Engineer: A phenylalanine on one of the target's helices sits between a methionine and an arginine from the binder. The target is a putative quinol monooxygenase from Shimia, possibly just one domain, and the binder is a nanobody, numbered sequentially along its chain.

Target sequence: MRETVVVSFSTDERDADHVASALKTLAARARNMPGCVSYAATTVEDDPSEFHIRQKWDNATSWTEYLNSEAHFDFQIAVFGMLSDLTISKQAPLRSSRTLCLALAS

Starting nanobody: QVQLQESGGGLVQAGGSLRLSCAVSGIDFELIMDYWYRQAPGKQRELVAIIGINGRTGYADSAKGRFTISRDNTKNTVYLQMDNLKPEDTAVYYCNAIKDSNQYWGQGTQVTVSS

Folding the sequences together gives this model.
Amino acid sequence: MRETVVVSFSTDERDADHVASALKTLAARARNMPGCVSYAATTVEDDPSEFHIRQKWDNATSWTEYLNSEAHFDFQIAVFGMLSDLTISKQAPLRSSRTLCLALAS
Amino acid sequence: QVQLQESGGGLVQAGGSLRLSCAVSGIDFELIMDYWYRQAPGKQRELVAIIGINGRTGYADSAKGRFTISRDNTKNTVYLQMDNLKPEDTAVYYCNAIKDSNQYWGQGTQVTVSS
């Protein structure tokens, strides 16, 4: 099943440009990884120090491989200690009750 | 269920050493990145060390050259070797892991460094 994941965090204003640059590099690398359907990094309008990363992966295995990748590790090193208020949310599309029941039964 | 248990803290004189352990259970054989944080009274929790599945490591500037993070995948345990300890290293140390979009924390182990 495809995984839709939203990651959010804040930075100190002094770190925002550095983090944005590192995130552009991560996004480019992530888009080229097996199983990446989409990867979009944005800031909140009028708040360039608050970041949102919307990702879609073919399956949970592809997302796990990304999390454990050198691309993801390199990003964490590049922004070490600069992130606050980190959240990770798995998202699901709205589904009809009949469709959901059939998926659970299989 | 995910469980993290820290151990190895205690009272030590400045210049001494401690080895912290974090036993992790409830997570599949998938290797995950592991983290050590610390929090001194009245301060914000700070990231101290990170270890990736390939054994690559990263450290806060305050820990470089003195602390070593490692892992033993056969015991599902992460270690923090702390050498040349200083009074400013006094804090509660926490290990951290992420599963299913939730962060999991141990209860922490107190490290106290006296002069």

How do they fit together?

Analyst: All structures and effects on binding here are computed, not measured. That phenylalanine is the target's Phe73, on a helical face with Gln76 and Ile77, next to the loop residue Phe80. The binder covers this patch with Met33, Tyr35, Leu47, Ile50 and Arg56, while its CDR3 reaches the target's Leu86, Ile88 and Lys90. Each step is compared with the reference, the best design so far.

Engineer: What does Gly58Ile do in the binder's CDR2?

Analyst: It ranks lower. Glycine only grazes the target's Phe73, Ile77 and Phe80, whereas isoleucine packs against all three and Gln76. However, binder Ile50 loses target Gln76, and binder Leu31 loses its backbone hydrogen bond to target Asn68. The added bulk may displace its neighbours.

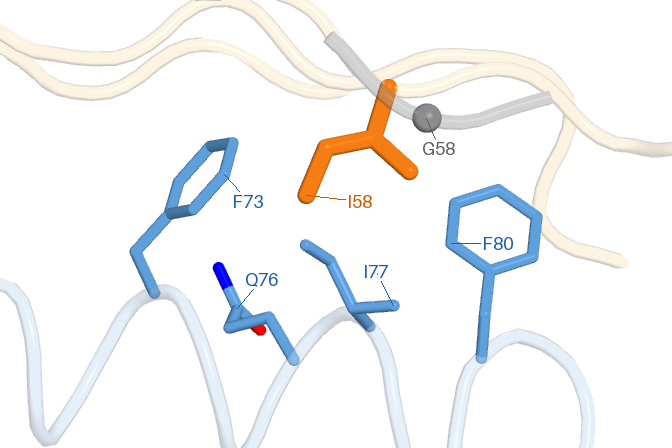
Gly58Ile beside Phe73, Gln76, Ile77 and Phe80, with the old side chain gray, the new one orange and target residues blue. The close-ups each come from a single predicted structure, whose polar contacts are dashed; the text goes by what most predictions agree on, which may be fewer bonds.

Engineer: And Gly58Arg together with Ser101Gly, in CDR3?

Analyst: That pair ranks far lower, and no reliable binding arrangement is predicted. Arginine brings a long, charged side chain to a largely nonpolar patch, while glycine removes the serine side chain at a position that rested on target Lys90. Either mutation could be responsible.

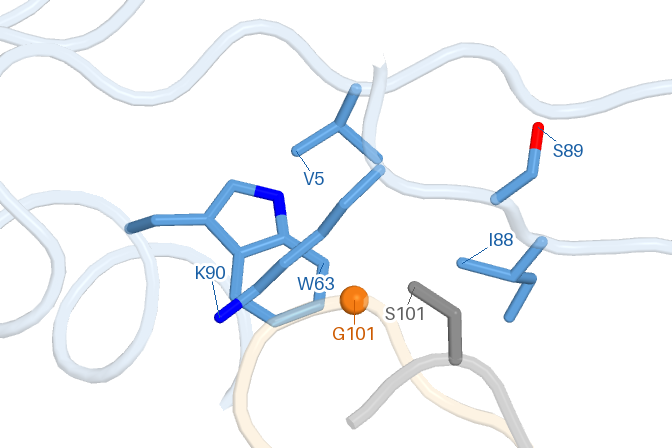
Ser101Gly with the target's Val5, Trp63, Ile88 and Lys90.

Engineer: How does Asp100Tyr fare in CDR3?

Analyst: Lower than the reference. The aspartate merely brushes target Lys90, and the tyrosine packs against target Trp63, but binder Leu31 again loses its hydrogen bond to target Asn68. Accommodating the ring may shift the binder enough to outweigh the aromatic contact.

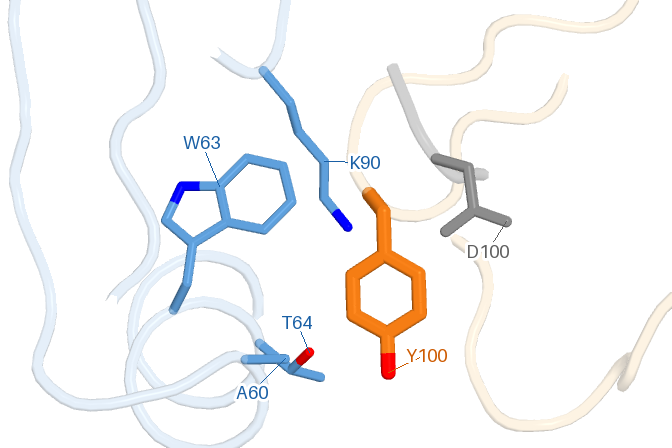
Asp100Tyr with the target's Ala60, Trp63, Thr64 and Lys90.

Engineer: What about Ile50His, in CDR2?

Analyst: The ranking falls a long way. Isoleucine nestles against the target's Gln76, Ile77 and Phe80, and with histidine the complex can't be placed with confidence. A flat, polar ring is probably a poor substitute for a branched hydrocarbon on that surface.

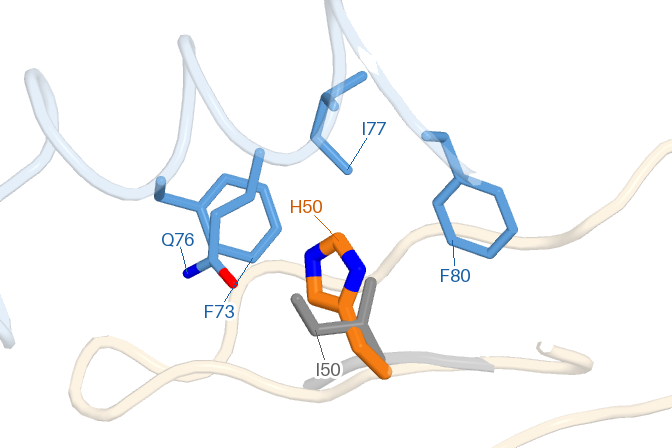
Ile50His laid onto the reference pose, with the target's Phe73, Gln76, Ile77 and Phe80.

Engineer: Suppose CDR2 takes Arg56Asn and Thr57Asp together.

Analyst: The design ranks lower. Asparagine still lies against target Phe73, but arginine's salt bridge to target Asp74 is gone. Binder position 57 only skims the target's Phe73 and Ile77 with either residue. The lost charge pair is a plausible cause, though adding an acid near an acidic surface could contribute.

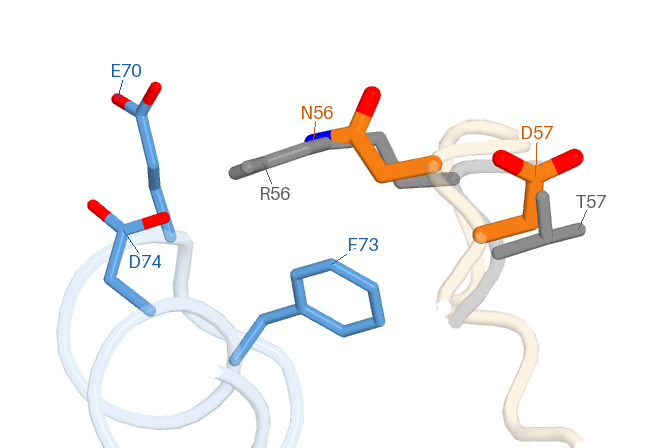
Arg56Asn and Thr57Asp with the target's Glu70, Phe73 and Asp74.

Engineer: Where does Tyr59Ile, also in CDR2, come out?

Analyst: About level, so the reference stays. Both tyrosine and isoleucine make only glancing contact with target Phe80, which suggests the aromatic ring adds little to the interface.

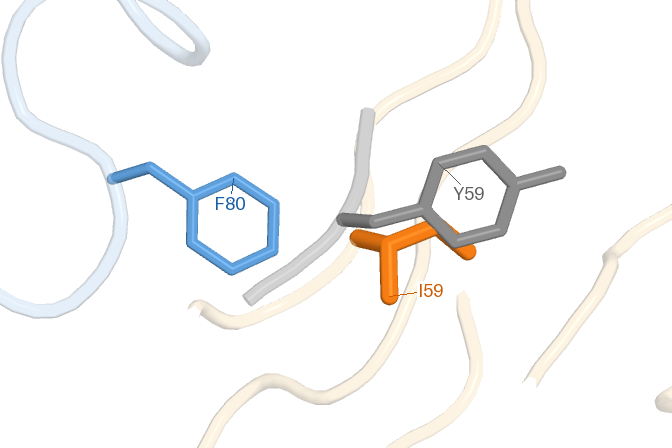
Tyr59Ile near the target's Phe80.

Engineer: What happens with Ile50Thr?

Analyst: It ranks far lower, with no dependable pose. Threonine is branched like isoleucine, but it is shorter and carries a hydroxyl. Branching alone seems insufficient against the target's Ile77 and Phe80, where nonpolar bulk probably matters.

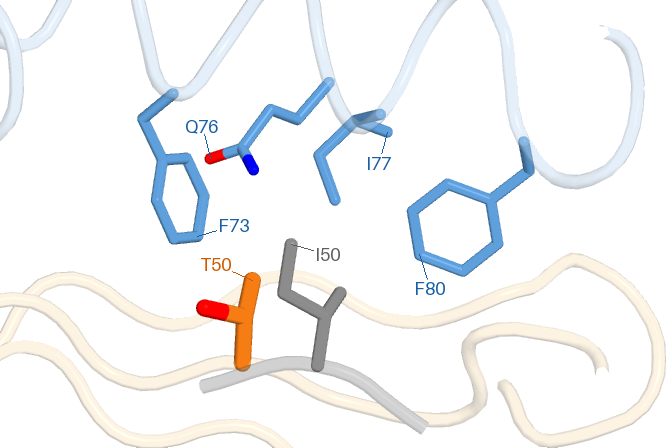
Ile50Thr with the target's Phe73, Gln76, Ile77 and Phe80.

Engineer: And Leu31Tyr in CDR1, combined with Arg56Val?

Analyst: Together they rank far lower, and the binder's placement becomes uncertain. In the reference, binder Leu31 makes a backbone hydrogen bond to target Asn68, and binder Arg56 contacts the target's Phe73 and Asp74. Valine cannot form that salt bridge, and tyrosine might disturb CDR1, but their effects can't be separated.

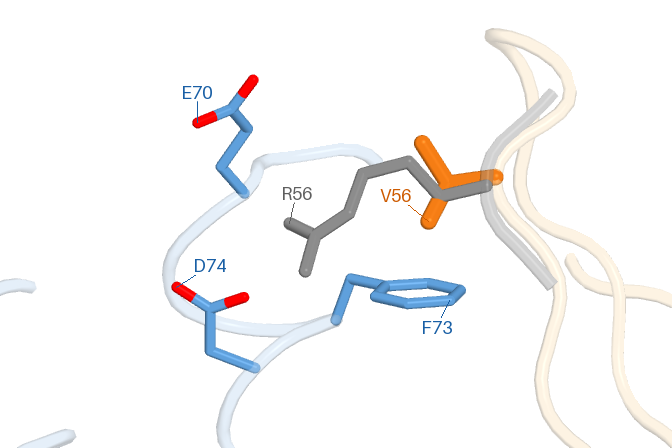
Arg56Val laid onto the reference pose, with the target's Glu70, Phe73 and Asp74.

Engineer: How does Ile50Asp compare?

Analyst: Far below the reference, again without a trustworthy pose. Burying a carboxylate against the target's Ile77 and Phe80 would strip away its water without offering a countercharge. Histidine, threonine and aspartate all point to a need for a hydrophobic residue here.

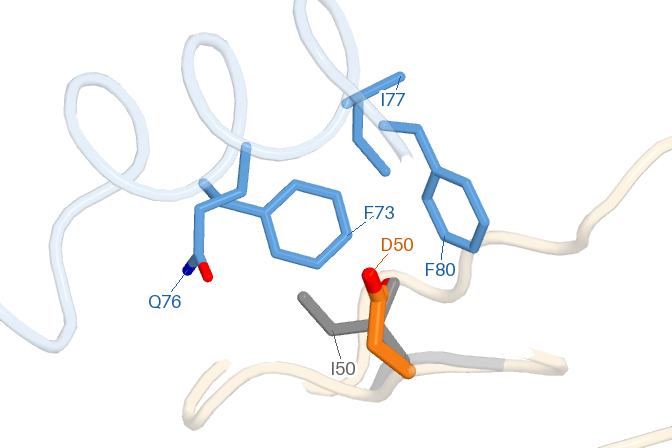
Ile50Asp laid onto the reference pose, with the target's Phe73, Gln76, Ile77 and Phe80.

Engineer: What does Tyr59Arg give?

Analyst: A lower rank. Arginine grazes target Phe80 just as tyrosine and isoleucine do, so the contacts don't explain the drop.

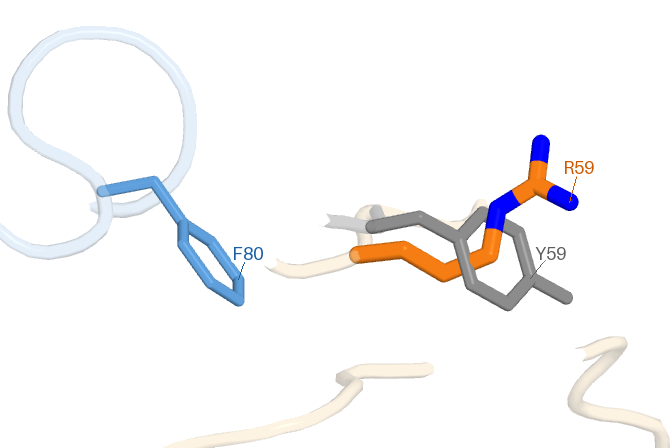
Tyr59Arg near the target's Phe80.

Engineer: What about Ser101Phe with Asn102Gly, in CDR3?

Analyst: This step ranks far higher and becomes the reference. Serine packed only against target Lys90, while phenylalanine also reaches Glu3 and Val5 on a strand and Ala60 and Trp63 on a helix. Binder position 102 has no lasting target contact before or after. Nearby, binder Ile98 gains target Leu67, and binder Asp100 gains packing on target Ala60 and a backbone hydrogen bond to target Thr64, although binder Ile50 loses target Gln76.

The ring appears to fill a partly hydrophobic hollow between strands and helix. Glycine may help the loop bend into place, so the credit belongs to the pair.

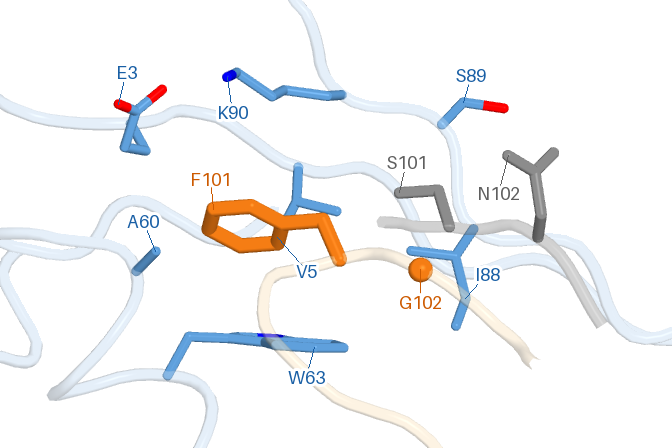
Ser101Phe and Asn102Gly with the target's Glu3, Val5, Ala60, Trp63 and Lys90.

Engineer: On that reference, what does Tyr35Ser do in CDR1?

Analyst: The ranking is essentially unchanged, and the mutation isn't kept. Tyrosine's hydrogen bond to target Gln76 disappears, and serine makes no steady contact. Binder Met33 trades the target's Asn68 and Phe73 for His72 and Gln76, which may compensate.

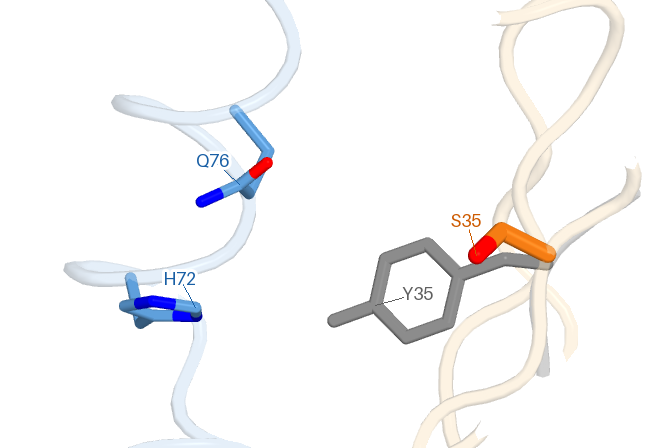
Tyr35Ser with the target's His72 and Gln76.

Engineer: And Ile50Ser paired with Gly58Met?

Analyst: They rank far lower. Serine gives up isoleucine's packing on the target's Phe73, Ile77 and Phe80, while methionine covers those three and Gln76. Binder Met33 moves from the target's Asn68 and Phe73 to Leu67, and binder Ile53 and Asn54 pick up target Thr64 and Asn68, respectively. The result fits the earlier losses at both positions, and suggests that covering the patch from position 58 doesn't replace Ile50.

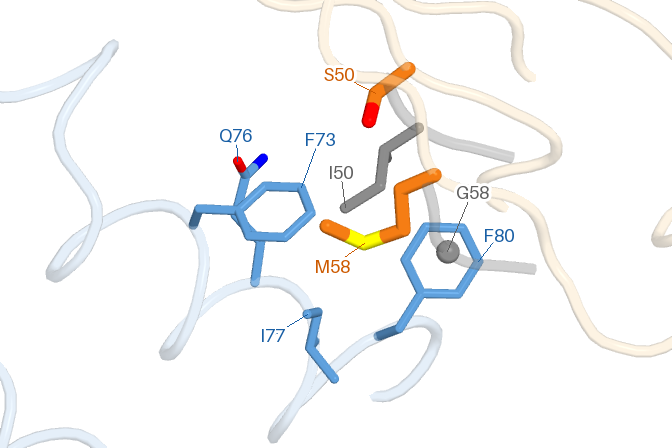
Gly58Met and Ile50Ser with the target's Phe73, Gln76, Ile77 and Phe80.

Engineer: How do Asn54Val in CDR2 and Asp100Ile fare together?

Analyst: Much lower than the reference. Binder Asn54 hydrogen-bonds to target Glu70, and binder Asp100 packs on target Ala60 and makes hydrogen bonds to target Thr64. The nonpolar replacements lose all of that and only brush the surface. Binder Met33 also loses target Asn68, and binder Ile98 loses target Trp63. New packing elsewhere, on the target's Leu67 and Gln76, doesn't make up for it. The lost hydrogen bonds probably matter, though neither mutation is isolated.

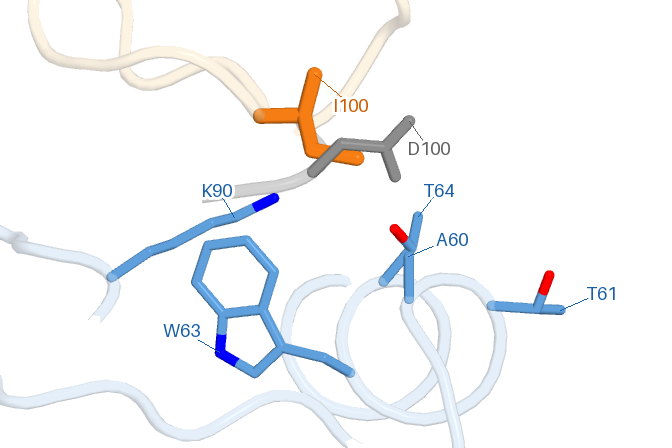
Asp100Ile with the target's Ala60, Trp63, Thr64 and Lys90.

Engineer: What comes of Ile32Pro, in CDR1?

Analyst: It ranks higher and takes over as the reference. Isoleucine lightly touches the target's Thr64 and Asn68, and proline only Asn68, so direct contact doesn't account for the gain. Binder Met33 and Ile50 both gain packing on target Gln76, while Met33 stops packing on target Asn68 and binder Gln103 leaves target Ile88. Proline restricts the backbone and may hold CDR1 in a shape that seats its neighbours better.

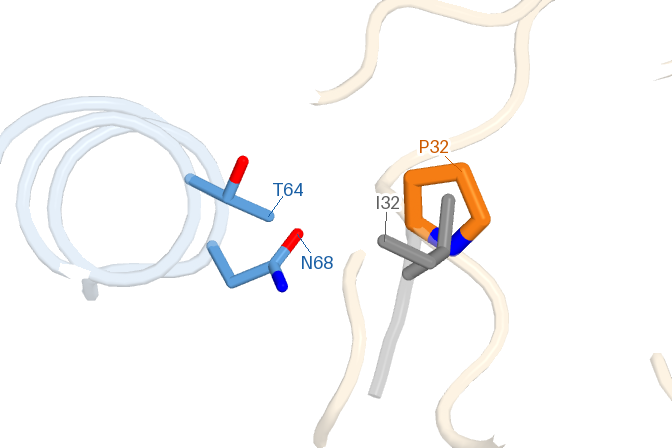
Ile32Pro with the target's Thr64 and Asn68.

Engineer: With that in place, what about Asn54Gly and Gly58Ile?

Analyst: The combination ranks lower. Glycine loses the hydrogen bond to target Glu70. Isoleucine again packs on the target's Phe73, Gln76, Ile77 and Phe80, but binder Ile50 loses Phe73 and Ile77, and binder Met33 loses Gln76. Binder Ala60 gains target Phe80 and binder Phe101 gains target Trp57, without rescuing the design. As in the first step, bulk at position 58 seems to compete with Ile50, though the missing hydrogen bond may also count.

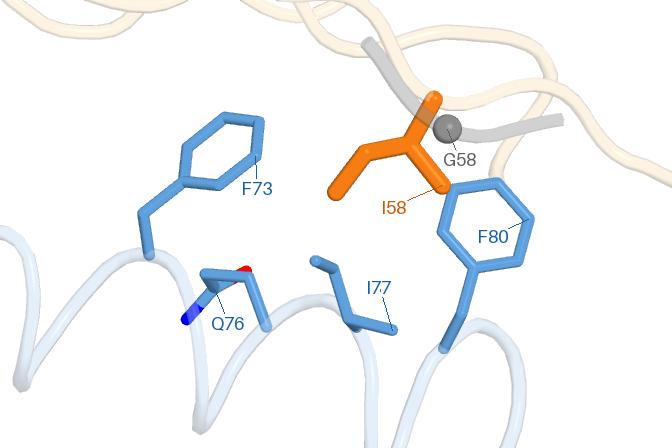
Gly58Ile with the target's Phe73, Gln76, Ile77 and Phe80.

Engineer: And Ile98Val with Gln103Glu, in CDR3?

Analyst: Those rank far lower. Isoleucine spans the target's Trp63, Leu67 and Ile88, while the shorter valine keeps only Trp63. Glutamine hydrogen-bonds to the backbone of target Leu86, and glutamate holds no steady contact, perhaps because it lacks the amide donor. Binder Ile50 also loses target Gln76. Both mutations look conservative, yet each removes contacts, and either could drive the drop.

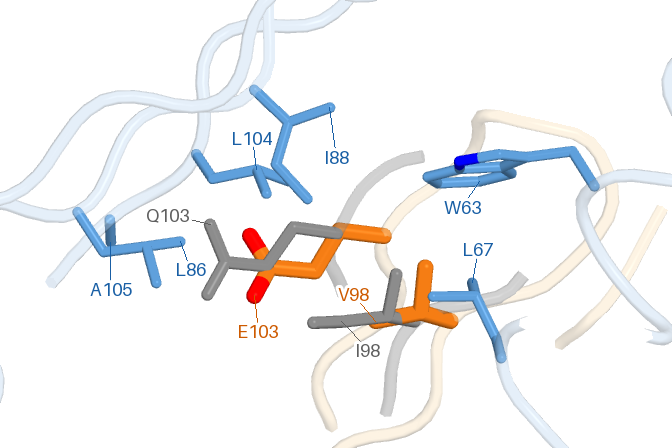
Ile98Val and Gln103Glu with the target's Trp63, Leu67, Leu86 and Ile88.

Engineer: Which design is best overall?

Analyst: The one carrying Ile32Pro, Ser101Phe and Asn102Gly. It ranks far higher than the start, and its interface is predicted with confidence.

Final nanobody: QVQLQESGGGLVQAGGSLRLSCAVSGIDFELPMDYWYRQAPGKQRELVAIIGINGRTGYADSAKGRFTISRDNTKNTVYLQMDNLKPEDTAVYYCNAIKDFGQYWGQGTQVTVSS

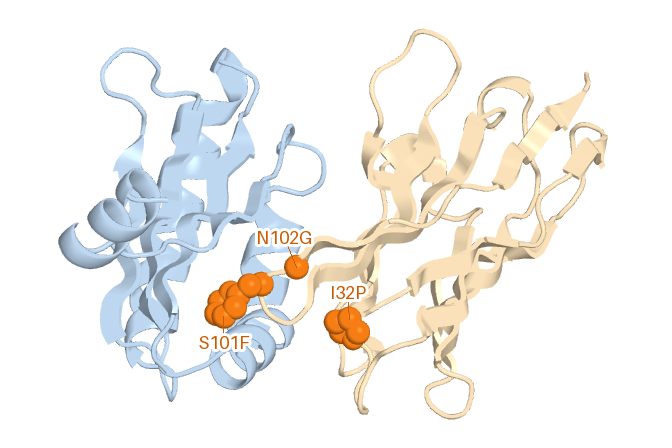
The whole final complex, with the target pale blue, the binder pale orange and side chains that differ from the start as orange spheres.

Engineer: So what does this target want from a binder?

Analyst: The predictions favor two hydrophobic anchoring regions. Binder Ile50, flanked by Met33 and Leu47, covers the target's Phe73, Gln76, Ile77 and Phe80. In CDR3, Ile98 spans the target's Trp63, Leu67 and Ile88, and an aromatic Phe101, alongside Gly102, fits between the target's Val5, Ala60, Trp63 and Lys90. Proline is favored at binder position 32, possibly for loop shape.

Around those anchors, the favored design keeps matched polar partners: binder Arg56 with target Asp74, binder Asn54 with target Glu70, binder Asp100 with target Thr64, and binder Gln103 with the backbone of target Leu86. Their support comes mostly from paired mutations, so their individual worth is less certain. Binder Tyr35 tolerates serine, and Tyr59 tolerates isoleucine.

The predictions argue against polar or charged residues at binder position 50, bulk at 58, arginine at 59 and tyrosine at 100, and they suggest caution about shortening Ile98 or giving up those polar partners.